The target is malonate decarboxylase subunit delta from Acidocella.

Target sequence: MEQFQIRIEPARPAPGGRRLASLGVNASGNLELLVERSLPPGEAVFDIATAATGFRDLWEAVISDLCARLPVGGLHFSINDGGARPDVVGLRLMQGAALMEQPA

Starting nanobody, numbered sequentially along the chain: EVQLVESGGGLVQAGGSLRLSCAASGSISSDYSEGWYRQAPGKQRVVVASILLTGRTIYSNSVKGRFTISRDNAKNTVYLQMNSLKPEDTAVYYCWLKNDSDNFYWGQGTQVTVSS

Predicted complex (target, then binder):
């Protein structure tokens, strides 16, 4: 198990009003995600707990690509990963951000 | 409308401790997040500690293990306990609060100066 934090600043403010969203499950080969609109509007933070060690650079690449495409400022992402592949990680994060775009 | 007032700053020697307070008043929603950021001269504002909507606390890497954020709901006050202070911690410290309508508030700041 490895834990680390990735902070993105500046980040474009995330649209929508939904305060909390969760998806996925913390099980082998899966990813559980909790997103909350808890941070100042110019930054996003990703706290990652993962079963797969040594992949920090890959997480940084996936997250940087996401943040270049989507406005996530103000959001905190709590990630419990059971070893999901990078494309699944990207999809789950995009799904979480999309849920937060819903009205309050 | 929310007003935030910081206090507790001052001059301290390296290795020392300070406790900052931030009293909140006005129309505070039932759900909110809050925290502290700091700004050193000529540098960008950096968030150092947060209490999330879920109640979890997070810290920047530069202060993790040395600073502790806490809240006294009866007094509508958030605190930042700063231990093992370093000259690099010298900055104006601002508290912030984000309510359930995504409105963002911050205070006037309190100066912390850490001498070597």
């Amino acid at each position: 198990m490895e834990q680390f934090q990735i902070r993105i600043e500046p980040a474009r403010p995330a649209p929508g009003g939904r305060r909390l969203a969760s998806l996925g499950v913390n099980a082998s080969g899966n990813l559980e995600l909790l997103v909350e609109r808890s941070l100042p509007p110019g930054e996003a933070v990703f706290d990652i707990a993962t079963a797969a060690t040594g992949f920090r650079d890959l997480w940084e690449a996936v997250i940087s690509d996401l943040c270049a495409r989507l406005p996530v400022g103000g959001l905190h992402f709590s990630i419990n990963d059971g070893g999901a592949r990078p494309d699944v990680v990207g999809l789950r994060l995009m799904q979480g951000a999309a849920l937060m775009e819903q009205p309050a | 409308e929310v007003q935030l007032v910081e206090s507790g700053g001052g001059l301290v020697q390296a290795g020392g401790s300070l406790r900052l307070s931030c009293a909140a008043s006005g129309s505070i929603s039932s759900d909110y997040s809050e925290g502290w950021y700091r700004q050193a001269p000529g540098k960008q504002r950096v968030v150092v500690a947060s209490i999330l909507l879920t109640g979890r606390t997070i810290y920047s890497n530069s202060v993790k293990g040395r600073f502790t954020i806490s809240r006294d709901n009866a007094k509508n006050t958030v605190y930042l306990q700063m231990n093992s202070l370093k000259p690099e911690d010298t900055a104006v410290y601002y508290c912030w609060l984000k309510n359930d309508s995504d409105n963002f508030y911050w205070g006037q700041g309190t100066q912390v100066t850490v001498s070597s």

All structures here are predicted, and every verdict on binding comes from scoring their interfaces rather than from measurement.

What happens when the nanobody takes Y59E, K98N and F104W? The calculation strongly disfavors this mutant and cannot place it reliably on the target. In CDR3, K98 had hydrogen-bonded to the backbone of target L39, and F104 lay against target P40 and P41, while Y59 in CDR2 only grazed target Q5. The shorter asparagine may not reach, but any of the mutations could be responsible.

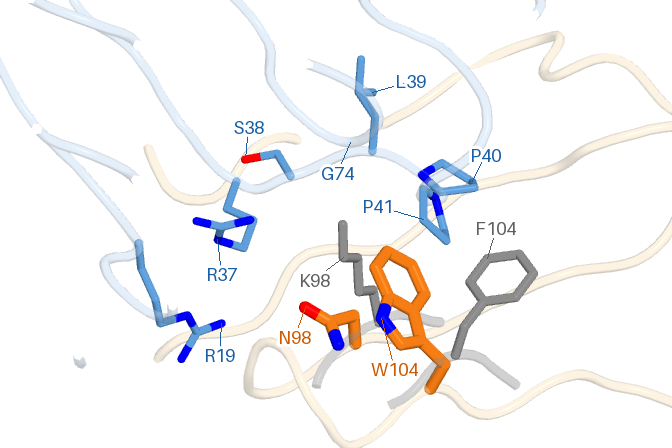
F104W and K98N near target L39, P40 and P41, with old side chains gray, new ones orange and target residues blue. The close-ups each come from a single predicted structure, whose polar contacts are dashed; the description keeps to bonds found in a majority of the models.

How do S33V, L52G and L53F fare? By the model, the mutant is far less likely to bind, and its position is uncertain. S33 in CDR1 had hydrogen-bonded to the backbone of target S38. In CDR2, L52 rested on target E36, S38 and H76, and L53 on target R19 and S38. Valine has no hydroxyl and glycine no side chain, so both bonding and packing probably suffer.

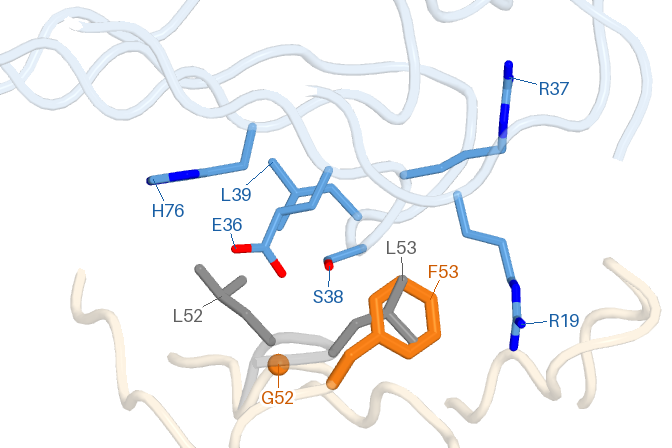
L53F and L52G overlaid on the earlier pose, near target E36, S38 and H76.

What about D31Y, L52Y and Y59T? They are heavily disfavored, with no dependable docking predicted. Binder D31 and Y59 made only glancing contact, with target R19 and Q5 respectively. That makes L52 the natural suspect, since tyrosine may crowd the space leucine fills, though it is not tested alone.

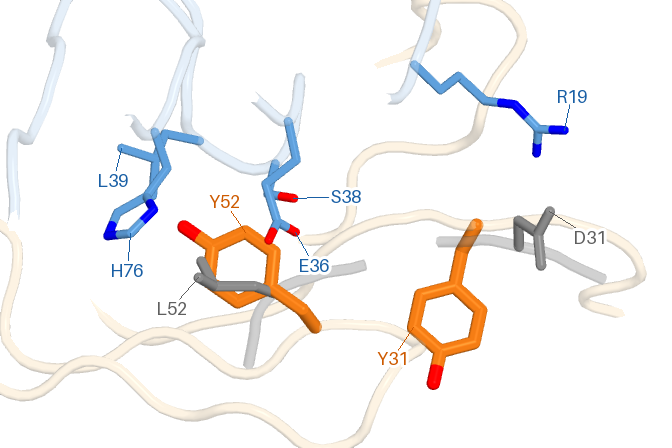
L52Y and D31Y overlaid on the earlier pose, near target R19, E36 and H76.

And L52N, L53W and Y59L, all in CDR2? Predicted binding becomes much less likely, and the model settles on no clear arrangement. Asparagine puts a polar group where L52 packed, while tryptophan adds bulk at position 53, whose backbone had hydrogen-bonded to target E36 and S38. Either could unsettle the loop.

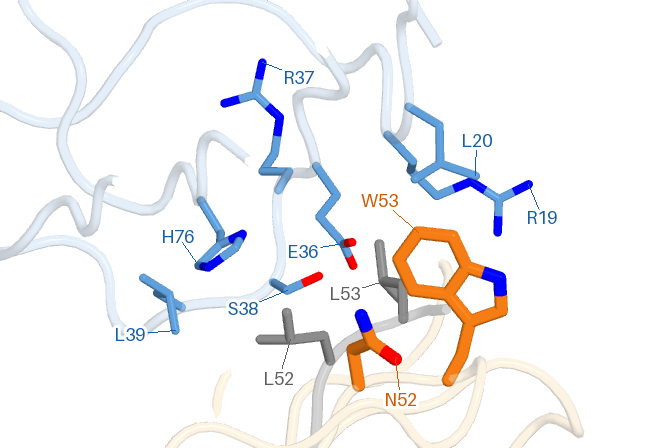
L53W and L52N overlaid on the earlier pose, near target R19, E36 and S38.

What do S50F, L52D and R56Y do to the same loop? The calculation comes down hard against them and offers no trustworthy complex. Binder S50 had just brushed target L39, and R56 had hydrogen-bonded to target S78. Aspartate at 52 would sit beside the target's acidic E36, so repulsion is one plausible cause.

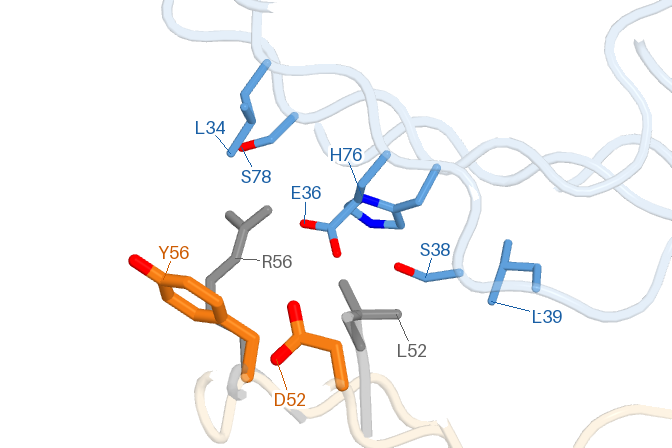
R56Y and L52D overlaid on the earlier pose, near target E36, H76 and S78.

How does S33A do alone? It is far less likely to bind, by the model, which can no longer position the nanobody with confidence. Alanine lacks the hydroxyl that bonded to the backbone of target S38, suggesting that the starting interface leans on that bond.

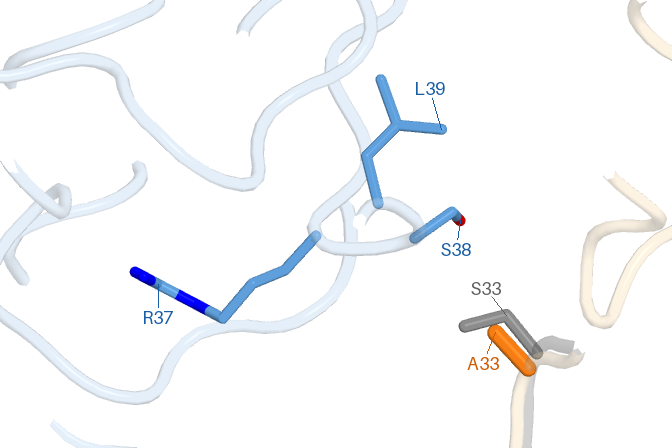
S33A overlaid on the earlier pose, beside target R37, S38 and L39.

What comes of E34T, N99D and D102N? The calculation favors this mutant, and it becomes the working design. In CDR3, D102 had only skimmed target R37, whereas N102 hydrogen-bonds to the backbone of target G17, perhaps because an amide can donate a bond that a carboxylate cannot. The new D99 lightly touches target R19, and binder position 34 makes no consistent contact either way. Framework V47 also trades target P40 for R7. No single mutation can take the credit.

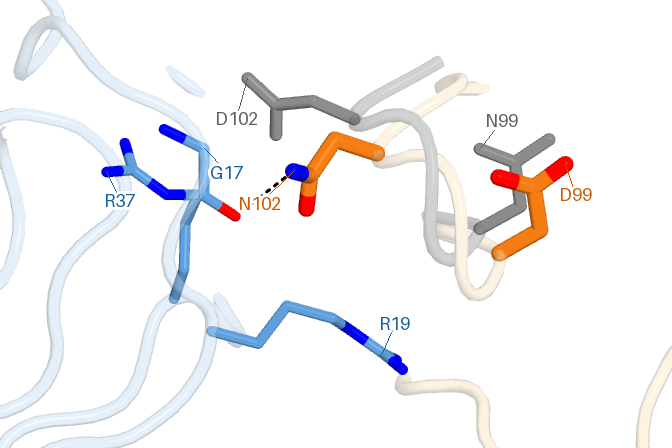
D102N and N99D near target G17, R19 and R37.

What if F104D is added? Binding becomes far more likely, by the model, and the mutation joins the working design. The phenylalanine had pressed on target P40 and P41, while aspartate only grazes them and L39. The gain seems to lie elsewhere: framework Y37 now packs against and hydrogen-bonds to target E43, and binder W96 reaches target L39. Some contacts go, including binder K98's bond to the L39 backbone. Removing the ring may let the nanobody settle differently.

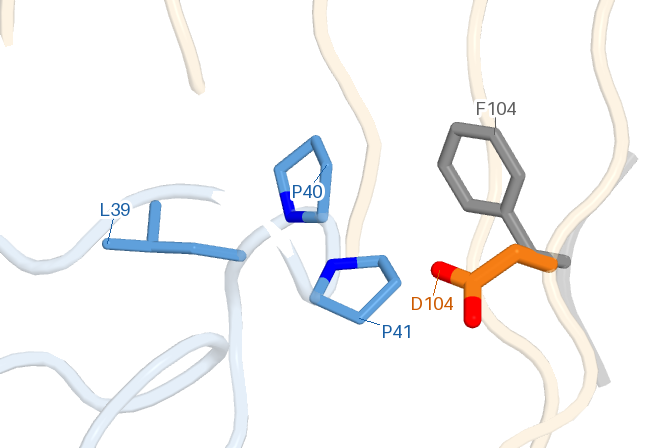
F104D beside target L39, P40 and P41.

How does S33A behave in this background? The prediction is essentially unchanged, and the working design keeps serine. Alanine loses the hydrogen bond but still sits against target S38, while binder W96 and K98 pick up packing on target S38 and R37. The remodelled interface apparently can spare a bond that the starting one needed.

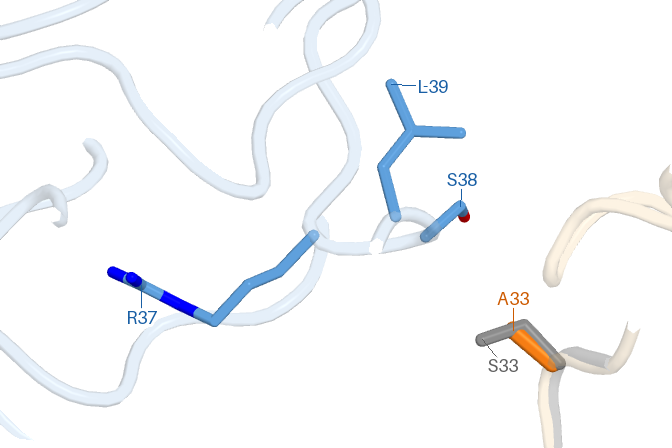
S33A beside target R37, S38 and L39.

What is the effect of S50R, L53Q and Y59I? The mutant is sharply disfavored, and its placement is unresolved. Arginine needs much more room than binder S50 did beside target L39, and glutamine replaces the leucine lying along target R19. Crowding or lost hydrophobic contact could explain it.

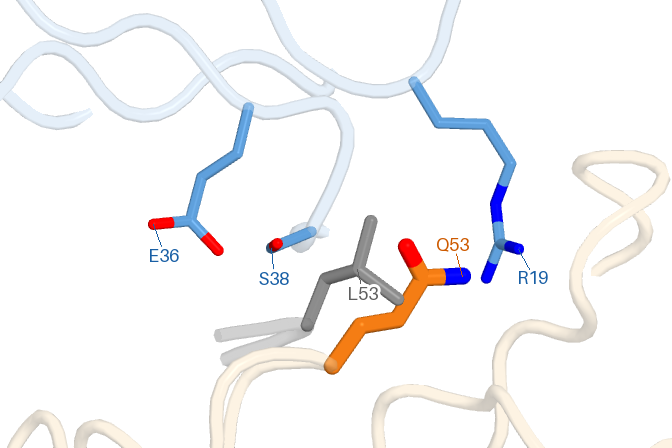
L53Q overlaid on the earlier pose, near target R19, E36 and S38.

Where do Y32D, L52F and L53R lead? The model finds the mutant much less likely to bind and docks it differently. Binder Y32 had hardly met target R19, but D32 forms a salt bridge with target R18 and contacts Q102. F52 leaves the patch around target E36 for Q95, A98 and L99, and R53 lands near the like-charged target R18. These new contacts evidently do not make up for the original site.

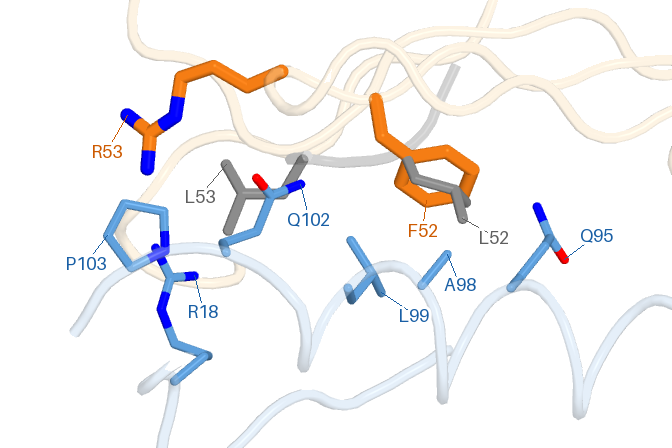
L52F and L53R near target R18, Q95, A98 and L99, with the old binder overlaid on the new pose.

What does D31S do in CDR1? The calculation has no real preference, so aspartate stays. In the working design, D31 makes a salt bridge and a backbone hydrogen bond with target R19. Serine keeps the backbone bond and replaces the bridge with a hydrogen bond, so the charge looks optional.

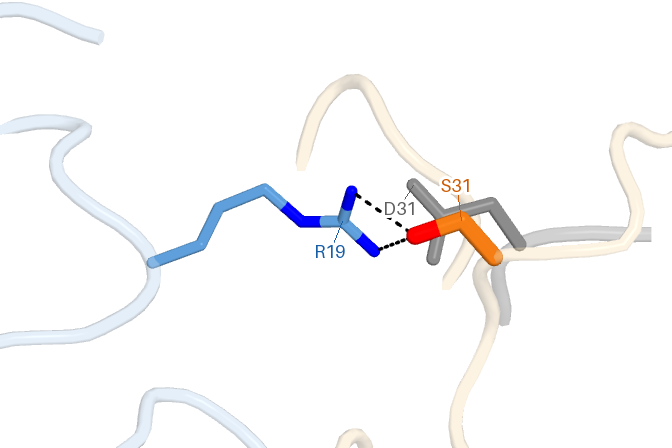
D31S beside target R19.

How about T54Q in CDR2? It is disfavored by the calculation. Threonine hydrogen-bonds to target E36 through both backbone and side chain. Glutamine keeps the backbone bond and adds packing on target L20, but loses the side-chain bond. A short hydroxyl seems better placed for this carboxylate.

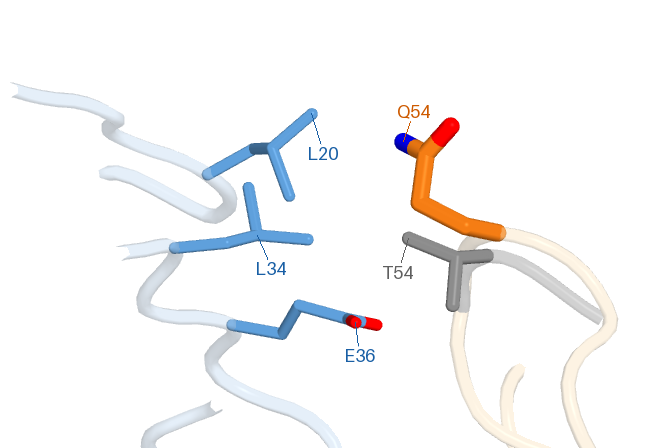
T54Q near target L20, L34 and E36.

What follows from D31Y, Y32R and R56E? The model rates binding far less likely and finds no convincing fit. Binder R56 now forms a salt bridge with target D47 as well as bonding to S78, so glutamate would set acid against acid. The CDR1 mutations may also hurt, removing the salt bridge to target R19 and putting a positive charge near it.

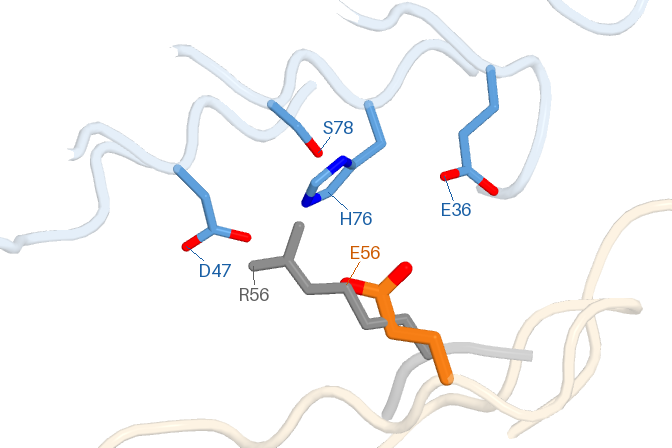
R56E overlaid on the earlier pose, near target D47, H76 and S78.

And R56E with D100Y and N102R? This combination is also strongly disfavored, with the nanobody's position left in doubt. Besides the same charge reversal, arginine displaces the binder asparagine that bonded to target G17 and lay against the positive R37. Binder D100 had only brushed target R19. The shared R56E is suspect but never isolated.

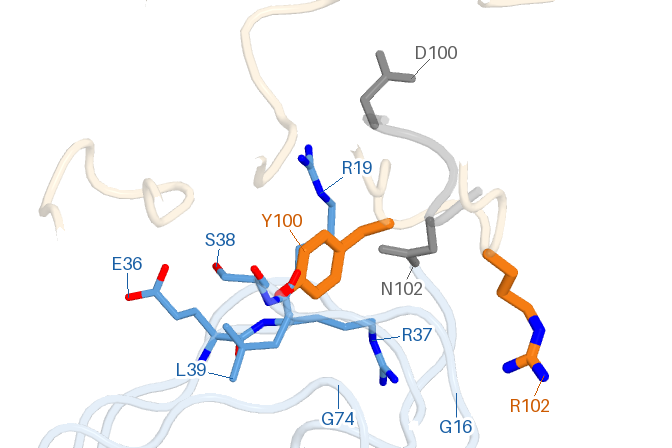
N102R and D100Y overlaid on the earlier pose, near target R19 and R37.

What do S33A, T54S and S101K do together? The likelihood of binding holds about level, by the model, and the working design stands. Serine at 54 preserves the hydrogen bonds to target E36, which supports the case for a small hydroxyl. Binder A33 again rests on target S38, and position 101 has no lasting contact before or after.

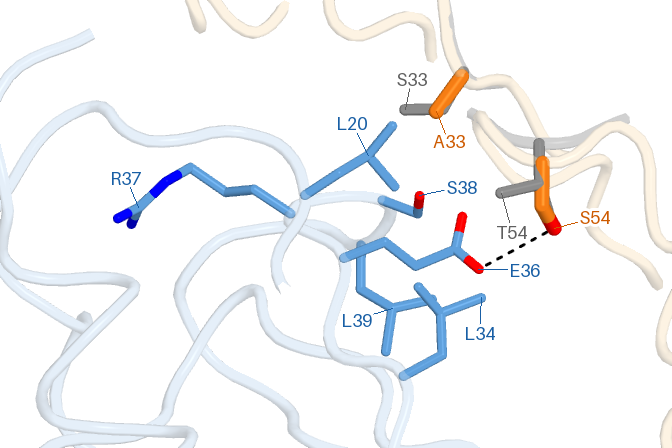
T54S and S33A near target E36, R37 and S38.

The best design overall carries E34T, N99D, D102N and F104D. The calculation strongly favors it over the start and is confident in its interface.

Final sequence: EVQLVESGGGLVQAGGSLRLSCAASGSISSDYSTGWYRQAPGKQRVVVASILLTGRTIYSNSVKGRFTISRDNAKNTVYLQMNSLKPEDTAVYYCWLKDDSNNDYWGQGTQVTVSS

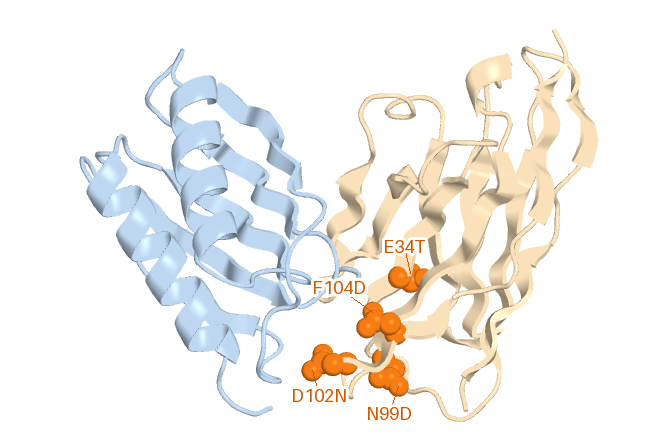
The final complex, with the target pale blue, the binder pale orange and the changed side chains as orange spheres.

So what does this target want? The predictions favor a CDR2 that grips the area around target E36 and S38, with leucines at binder positions 52 and 53, a small hydroxyl at 54, and arginine at 56 facing target D47 and S78. Every mutant altering 52, 53 or 56 does much worse, although each carries other mutations too.

Around that core, the model favors aspartate over phenylalanine at binder 104, with binder Y37, W96 and W106 covering the stretch from target L39 to E43. Asparagine at binder 102 suits the target's G17 backbone, though its benefit is seen only in combination. Binder 31 accepts aspartate or serine opposite target R19, and serine is the safer choice at 33, where alanine is tolerated only in the improved interface. The calculations argue against glutamine at 54 and, more tentatively, against reshaping the paired leucines or placing like charges beside target E36, D47, R19 or R37.